# Binding the strands and loops of a Mop domain-containing protein

The surface covered by this binder lay mostly on strands and loops of the target, a Mop domain-containing protein from Cytophagia. It combined nonpolar side chains with charged groups and exposed backbone. All structures and binding effects described here, however plausible, were computed rather than measured.

Target sequence: MNSFKAKISDIKTSGSFSLVSLNANGLKLKSIVIDTPETADYIQLNNEVNVIFKELEASIAIQANLPISLQNQISGDITDIQKGQLLARITLQTQVGPITSVITSGSADKLGLTVGQEVFALIKTNELMLSKE

Starting minibinder, 93 residues: GKKKERELEFYISIAGTEFRLYAEGDEYVYEVNDKEVSAEEAIKLLKAKFKKVFGKEADKAIEKAEKESKNPASLFENLGKTMKDLALLKLAQ

Backbone model:
């Protein structure tokens, strides 16, 4: 599980749901939550929250700014690759600290991932979670 | 309760109620609003929140998650993920 602090920079609410924009040391992120300012006190502008996502939910791209629907991109340099028989654990150093991604070993091989390489972690807005401080 | 290394496996907040799943050795620990509860109680509460927020759309999604899940921890996580997916679809309308 990856986790880091961010501040809420925008909130768009519809029914029981909110699209929350976040800023973490200049990194801009978006999360969909099943909370509103009326149902949960932590949904407030400038409030500090924890951003949380699973290593298995983080994809790796070797190019910046791919024309894809994934709105959360976190750039970083690979610091460690732990390859097993089926899965590879990739650790990035990023502007929000260490981030881990788990992908198939075959994908890591096809992408030619190496320590020191700049890559981009991609996370869907519905897979990025927010918790109160 | 004796605390061991707990690793957060899943988190969701729904209408102000927080649900957490931890891995602790070979076992799972469930919390609702920072209170440790049984797997059965956590799933019951999560389903109740699902139905409250999504109404009748929750019924099909819960049935599917129950059929596809192999154990209580996977059911808990699959319910939470399905709610996040449905929230995305609702916001796209």
């Amino acid at each position: 599980m990856n986790s880091f602090k961010a501040k809420i920079s925008d909130i768009k609410t519809s029914g029981s749901f909110s699209l929350v924009s976040l800023n973490a040391n200049g990194l801009k992120l978006k999360s969909i939550v099943i909370d509103t300012p009326e149902t949960a006190d932590y949904i407030q502008l400038n409030n500090e929250v924890n951003v949380i996502f699973k290593e298995l939910e983080a994809s790796i791209a070797i190019q910046a700014n791919l024309p894809i629907s994934l709105q959360n991109q976190i750039s970083g340099d690979i610091t460690d690759i732990q390859k097993g028989q089926l899965l590879a654990r990739i650790t990035l150093q990023t502007q929000v600290g260490p981030i881990t991604s788990v992908i198939t070993s075959g994908s890591a091989d096809k992408l030619g991932l190496t320590v020191g390489q700049e890559v981009f972690a991609l996370i869907k807005t519905n897979e990025l979670m927010l918790s109160k401080e | 309760g004796k605390k061991k290394e707990r690793e957060l496996e899943f988190y969701i907040s729904i209408a102000g109620t927080e649900f957490r799943l931890y891995a602790e050795g070979d076992e799972y620990v469930y919390e609702v609003n920072d209170k440790e509860v049984s797997a059965e109680e956590a799933i019951k509460l999560l389903k109740a929140k699902f139905k409250k927020v999504f109404g009748k759309e929750a019924d099909k999604a819960i049935e599917k998650a129950e059929k596809e899940s192999k154990n209580p921890a996977s059911l808990f996580e699959n319910l939470g993920k399905t709610m996040k997916d449905l929230a995305l679809l609702k916001l796209a309308q």

The binder's first and third helices met target Phe17, Ile32 and Ile34. Its first strand lay against target Met129 to Ser131 and led into a loop beside target Asp35. Each round mutated the best design so far, called the reference, and was judged against it.

## The third helix and the sheet

Round 1 made L8F/L91E. Binder Leu8, on the first strand, had rested against target Met1 and Ile52, and Leu91, on the third helix, against target Phe17 and Ile32. When modeled, the pair appeared to impair binding severely. No reliable bound arrangement emerged. A carboxylate beside nonpolar side chains was a plausible cost, although the larger ring at position 8 may also have contributed.

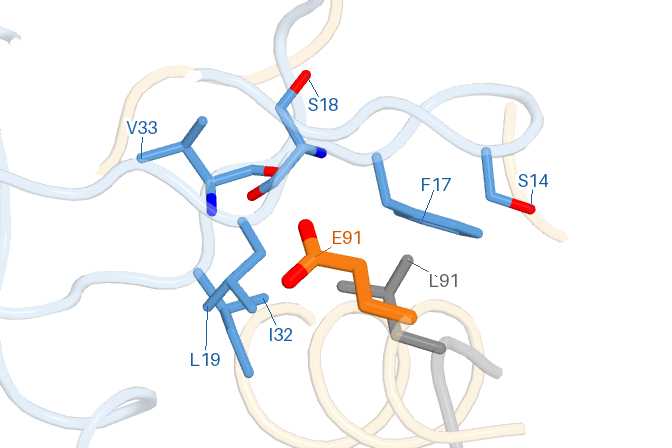
L91E laid onto the earlier design's pose, with the old side chain gray, the new one orange, and target residues including Phe17 and Ile32 blue. These views use one predicted model apiece and draw its polar contacts as dashes; the text follows the consensus of the predictions, so the two can differ.

Round 2 placed K84H/K90V on the third helix. Binder Lys84 had hydrogen-bonded to the backbone of target Ile32 and Leu128 and touched Asn126, while Lys90 lay against target Phe17. Carrying both mutations, the binder was predicted to bind like the reference. His84 bonded to the backbone of target Asn126 and met Met129, while Val90 only grazed target Phe17. The new contacts may have offset those lost.

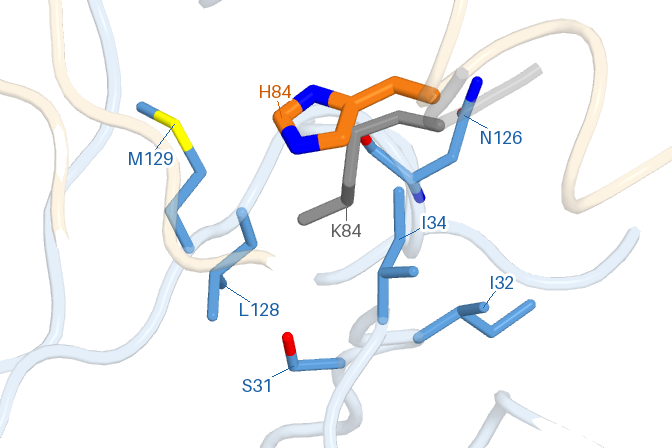
K84H with target Ile32, Asn126, Leu128 and Met129.

Round 3 made S13A/R20Q. Binder Ser13, on the first strand, had hydrogen-bonded to target Asp35, and Arg20, on the second, had brushed target Ser131. Computed affinity declined from the reference. Ala13 kept only faint contacts, and Gln20 made no lasting ones. Losing the hydroxyl that partnered the aspartate was a likely cause, though it was not tested alone.

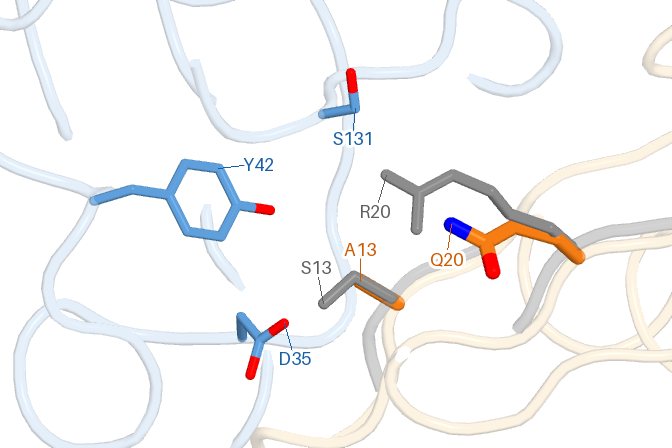
S13A/R20Q with target Asp35, Tyr42 and Ser131.

Round 4 made E9I on the first strand, where binder Glu9 had bonded through its backbone to target Lys54. The variant was expected to bind about equally well. Ile9 only skimmed target Met1 and Lys54, suggesting that neither the glutamate nor that hydrogen bond had contributed much.

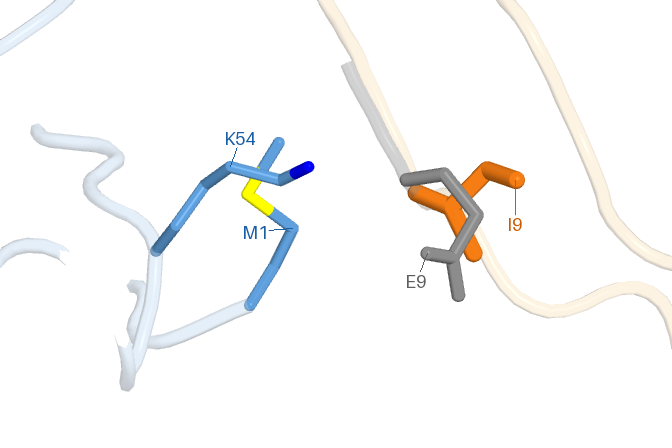
E9I with target Met1 and Lys54.

Round 5 made A87M on the third helix, where binder Ala87 had touched target Phe17. According to the structural model, the mutation greatly increased binding, and the variant became the reference. Met87 reached target Phe17, Ile32 and Ile34, probably filling nonpolar space that a methyl group had left open. Elsewhere, binder Glu18 gained a hydrogen bond to the backbone of target Lys132, while binder Glu9 and Lys84 lost theirs to target Lys54 and Ile32, respectively.

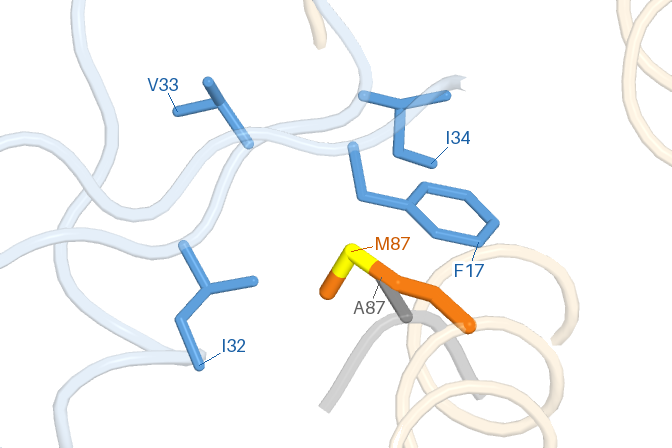
A87M with target Phe17, Ile32, Val33 and Ile34.

Round 6 added L88S/L91Y to the same helix. In the reference, binder Leu88 lay against target Asn126 and Leu91 against target Phe17. Introducing the pair lowered predicted affinity. Ser88 hydrogen-bonded to target Asn126, Tyr91 met target Ile32 instead of Phe17, and binder Lys84 gained a salt bridge to target Glu127. The new polar bonds, which had to compete with water, apparently did not repay the loss of the leucines' packing.

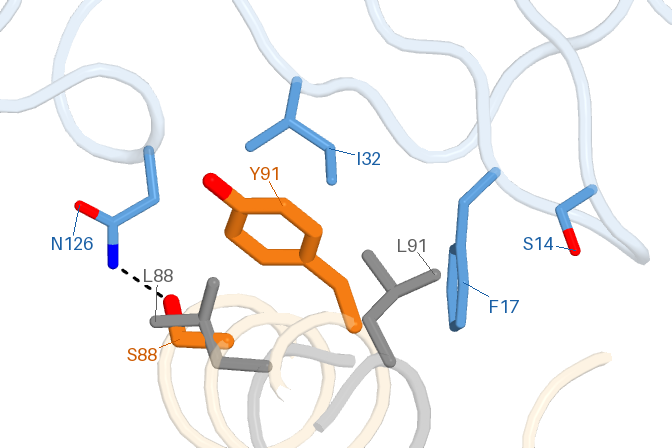
L88S/L91Y with target Ser14, Phe17, Ile32 and Asn126.

## The first strand

Round 7 made F10S. By this stage binder Phe10 had only glancing contact with target Met1 and Lys54. The modeled mutation appeared to leave binding unaffected. Ser10 brushed the same residues, suggesting that the ring had added little to this interface.

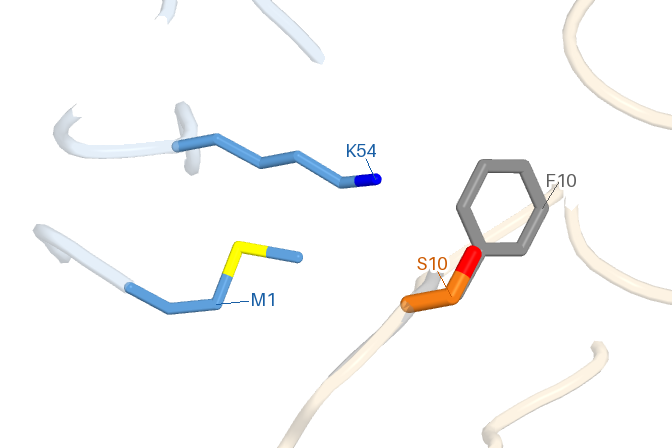
F10S with target Met1 and Lys54.

Round 8 made S13N/I14T. Binder Ser13 had bonded to target Asp35, and Ile14 had lightly touched target Ile34 and Asp35. With this pair, the binder was predicted to bind far worse than the reference. Asn13 bonded instead to target Tyr42 and the backbone of Leu130, Thr14 settled against target Ile34, and binder Arg20 bonded to target Ser131. The lost aspartate bond or the added polarity at position 14 may have outweighed these gains.

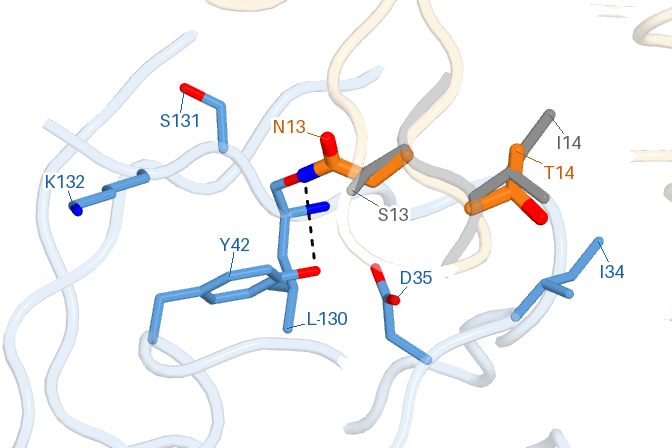
S13N/I14T with target Ile34, Asp35, Tyr42 and Leu130.

Round 9 made I14W alone, replacing the binder isoleucine that skirted target Ile34 and Asp35. Computed affinity fell steeply from the reference. The variant could not be placed on the target with confidence, so any explanation was tentative, but the indole may have been too bulky for the interface or the binder's own fold.

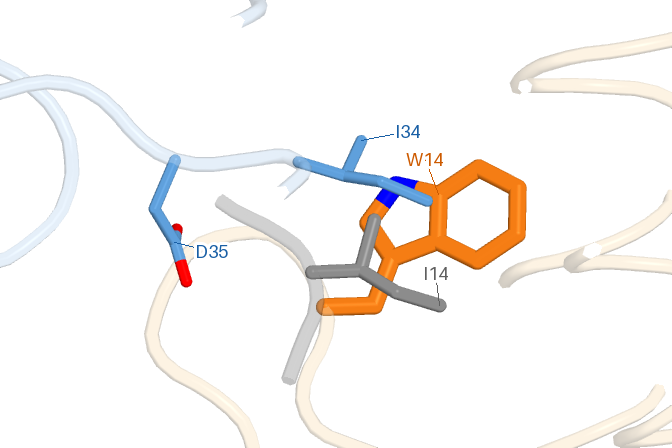
I14W with target Ile34 and Asp35.

## The second strand and the third helix

Round 10 made R20Y/M87L. Binder Arg20 had grazed target Ser131, while Met87 spanned target Phe17, Ile32 and Ile34. The variant was expected to bind much worse. Tyr20 remained a marginal contact. Leu87 kept target Phe17 and Ile32 but lost Ile34, and binder Leu91 shifted from target Phe17 to Ile32. The shorter, branched leucine may have lacked methionine's reach.

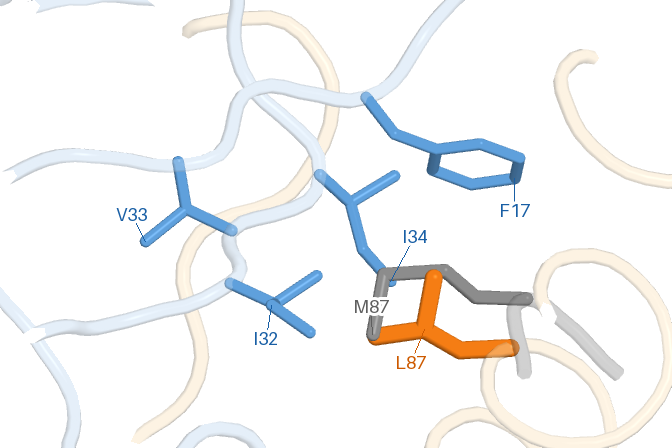
M87L with target Phe17, Ile32, Val33 and Ile34.

Round 11 made R20Y by itself, again replacing the binder arginine near target Ser131. In the structural model, binding stayed about the same. Tyr20 touched that serine just as faintly. This pointed to M87L as the main source of the preceding loss.

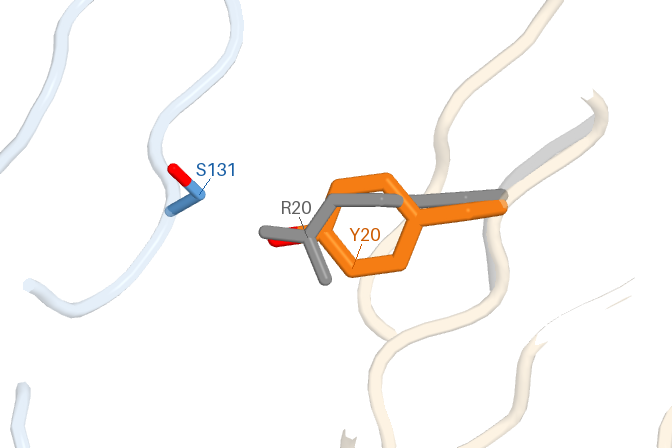
R20Y with target Ser131.

## Around target Ile34 and Asp35

Round 12 made S13L/V53F. Binder Ser13 had bonded to target Asp35, and Val53, on the first helix, had rested on target Ile34. Introducing the pair sharply lowered predicted affinity. There was no trustworthy complex to inspect. Leucine could not supply the serine's hydrogen bond, and either larger side chain might have crowded the target loop.

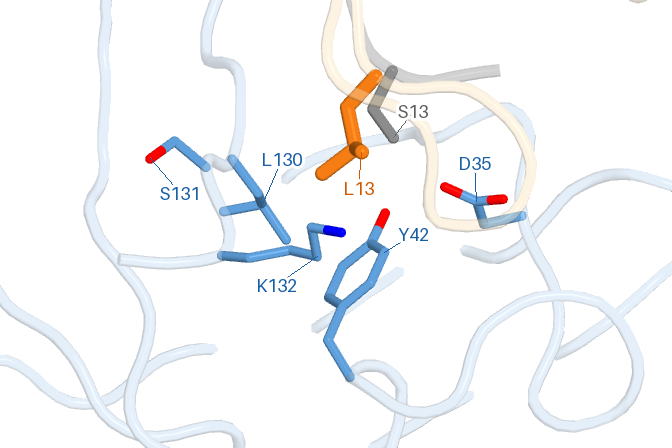
S13L with target Asp35, Tyr42 and Leu130 to Lys132.

Round 13 made V53L, lengthening the binder side chain that met target Ile34. As modeled, the mutation appeared to impair binding. Leu53 only brushed target Ser16 and Ile34. Binder Met83 gained contact with that isoleucine, but binder Lys90 lost target Phe17. The compact valine probably fitted this spot better, even though both side chains were nonpolar.

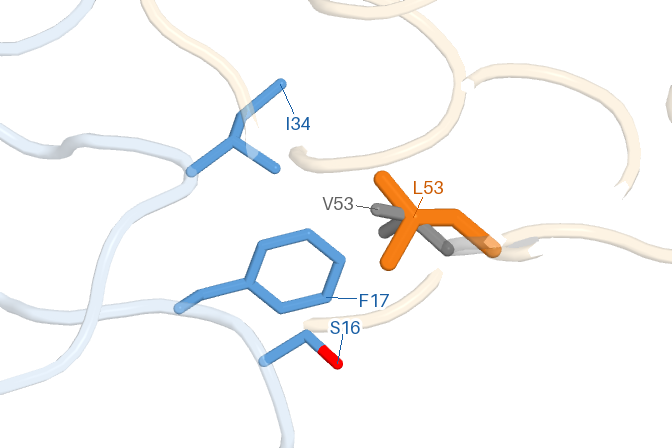
V53L with target Ser16, Phe17 and Ile34.

Round 14 made A15L/L91K. Binder Ala15, in the loop, had bonded through its backbone to target Ile34 and Asp35 and touched Thr39, while Leu91 lay on target Phe17. Carrying these mutations, the binder was predicted to bind much worse than the reference. Leu15 preserved the alanine's contacts, whereas Lys91 left target Phe17 for Ile32. Charge beside that nonpolar patch seemed the likelier cause, though the mutations were not separated.

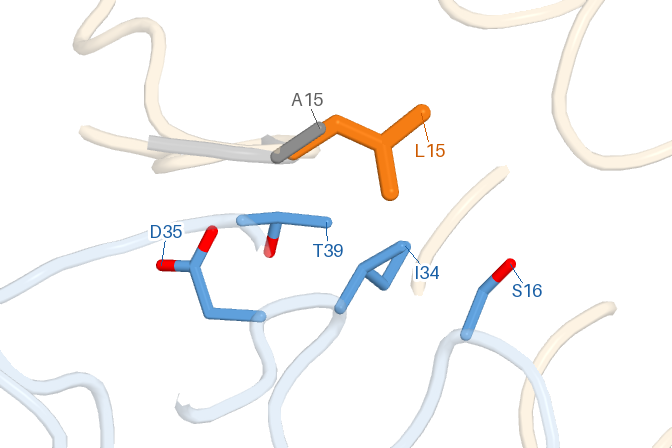
A15L with target Ser16, Ile34, Asp35 and Thr39.

## Along the target's C-terminal segment and nearby loops

Round 15 made Y11F/L88M. Binder Tyr11, on the first strand, had lain against target Ile52, Met129, Leu130 and Ser131, with a hydrogen bond to the Leu130 backbone. Binder Leu88 had touched target Asn126. Computed affinity improved, and this variant, still carrying A87M, became the reference. Phe11 kept the ring's contacts without the hydrogen bond, Met88 added target Ile32, and binder Glu18 gained contact with target Ser131. Either methionine's longer reach or the removal of a hydroxyl that was costly to bury could have explained the gain.

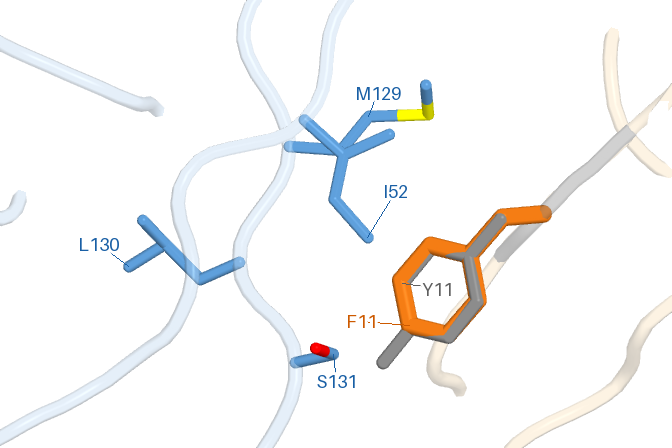
Y11F with target Ile52, Met129, Leu130 and Ser131.

Round 16 made V53N/K84D. Binder Val53 had sat against target Ile34, while Lys84 by now only skimmed target Ile34, Asn126 and Met129. The variant was expected to bind far worse. Asn53 made only slight contacts, Asp84 had no persistent partner, and binder Met88 lost target Ile32. Weaker nonpolar packing was a plausible reason, but the charge reversal may also have mattered.

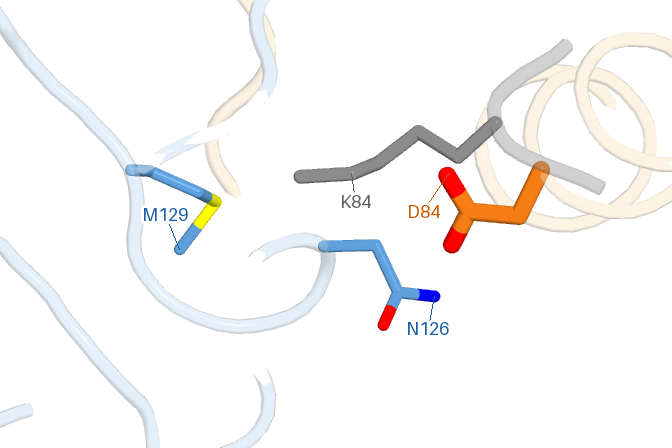
K84D with target Asn126 and Met129.

Round 17 made A15N/R20W. Binder Ala15 had held target Ile34 and Asp35 through its backbone and touched Thr39, and Arg20 had grazed target Ser131. The structural model indicated essentially unchanged binding. Asn15 retained the loop contacts, presumably because backbone bonds did not require alanine. Trp20 lay against target Ile52 and Ser131, and binder Val53 reached target Phe17, but the contacts did not explain why these additions brought no gain.

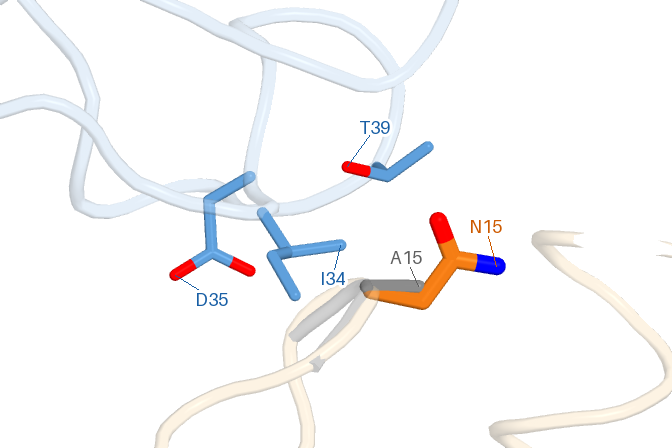
A15N with target Ile34, Asp35 and Thr39.

Round 18 made F11W/A15R. Binder Phe11 had covered target Ile52 and Met129 to Ser131, and Ala15 had engaged target Ile34, Asp35 and Thr39. Introducing the pair greatly lowered predicted affinity. Arg15 kept the loop contacts, but Trp11 lost target Ile52 and binder Glu18 lost target Ser131, while binder Val53 gained target Phe17. The larger ring probably fitted poorly, although a cost from the arginine could not be excluded.

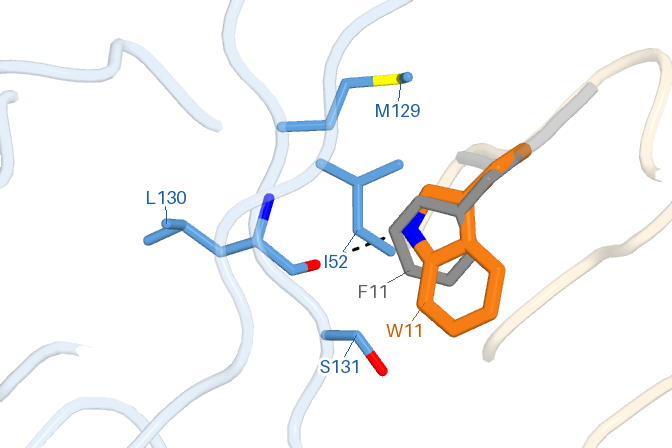
F11W with target Ile52, Met129, Leu130 and Ser131.

## The interface as a whole

The best design was the one from round 15, carrying Y11F/A87M/L88M. It was predicted to bind far better than the starting design, and its interface was modeled with confidence.

Final sequence: GKKKERELEFFISIAGTEFRLYAEGDEYVYEVNDKEVSAEEAIKLLKAKFKKVFGKEADKAIEKAEKESKNPASLFENLGKTMKDLMMLKLAQ

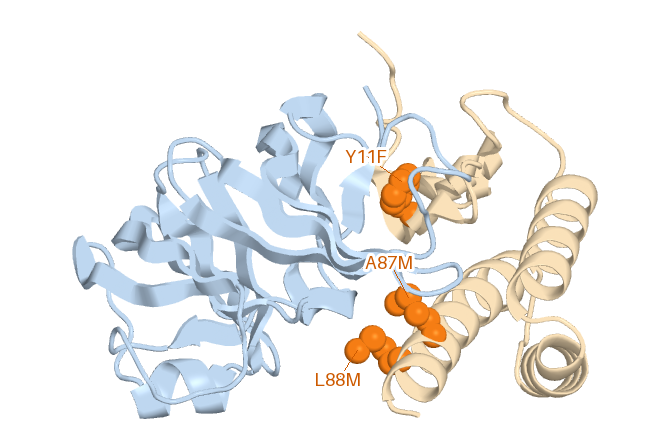
The whole final complex, with the target pale blue, the binder pale orange and the Y11F/A87M/L88M side chains as orange spheres.

The predictions favored well-fitted nonpolar side chains over target Phe17 and Ile32 to Ile34. Methionine at binder position 87 had the clearest support, outperforming alanine and apparently leucine. Valine was preferred at 53, and the best design kept Leu91 and the untested Phe54 against the same patch. Methionine at 88 and phenylalanine at 11, the latter spanning target Ile52 and Met129 to Ser131, were favored as a pair.

Beside target Asp35, the predictions favored keeping a small hydrogen-bond donor, binder Ser13, although it was only ever replaced alongside another mutation. The backbone of binder Ala15 and Gly16 supplied further bonds to that target loop. Binder positions 9, 10 and 20 tolerated the single substitutions tried there without predicted benefit.

The changes to avoid were tryptophan at binder position 14 and leucine at 53 or 87. With less certainty, because the evidence came from paired mutations, the predictions also disfavored charge at 91, tryptophan at 11, and polar or aromatic replacements at 53.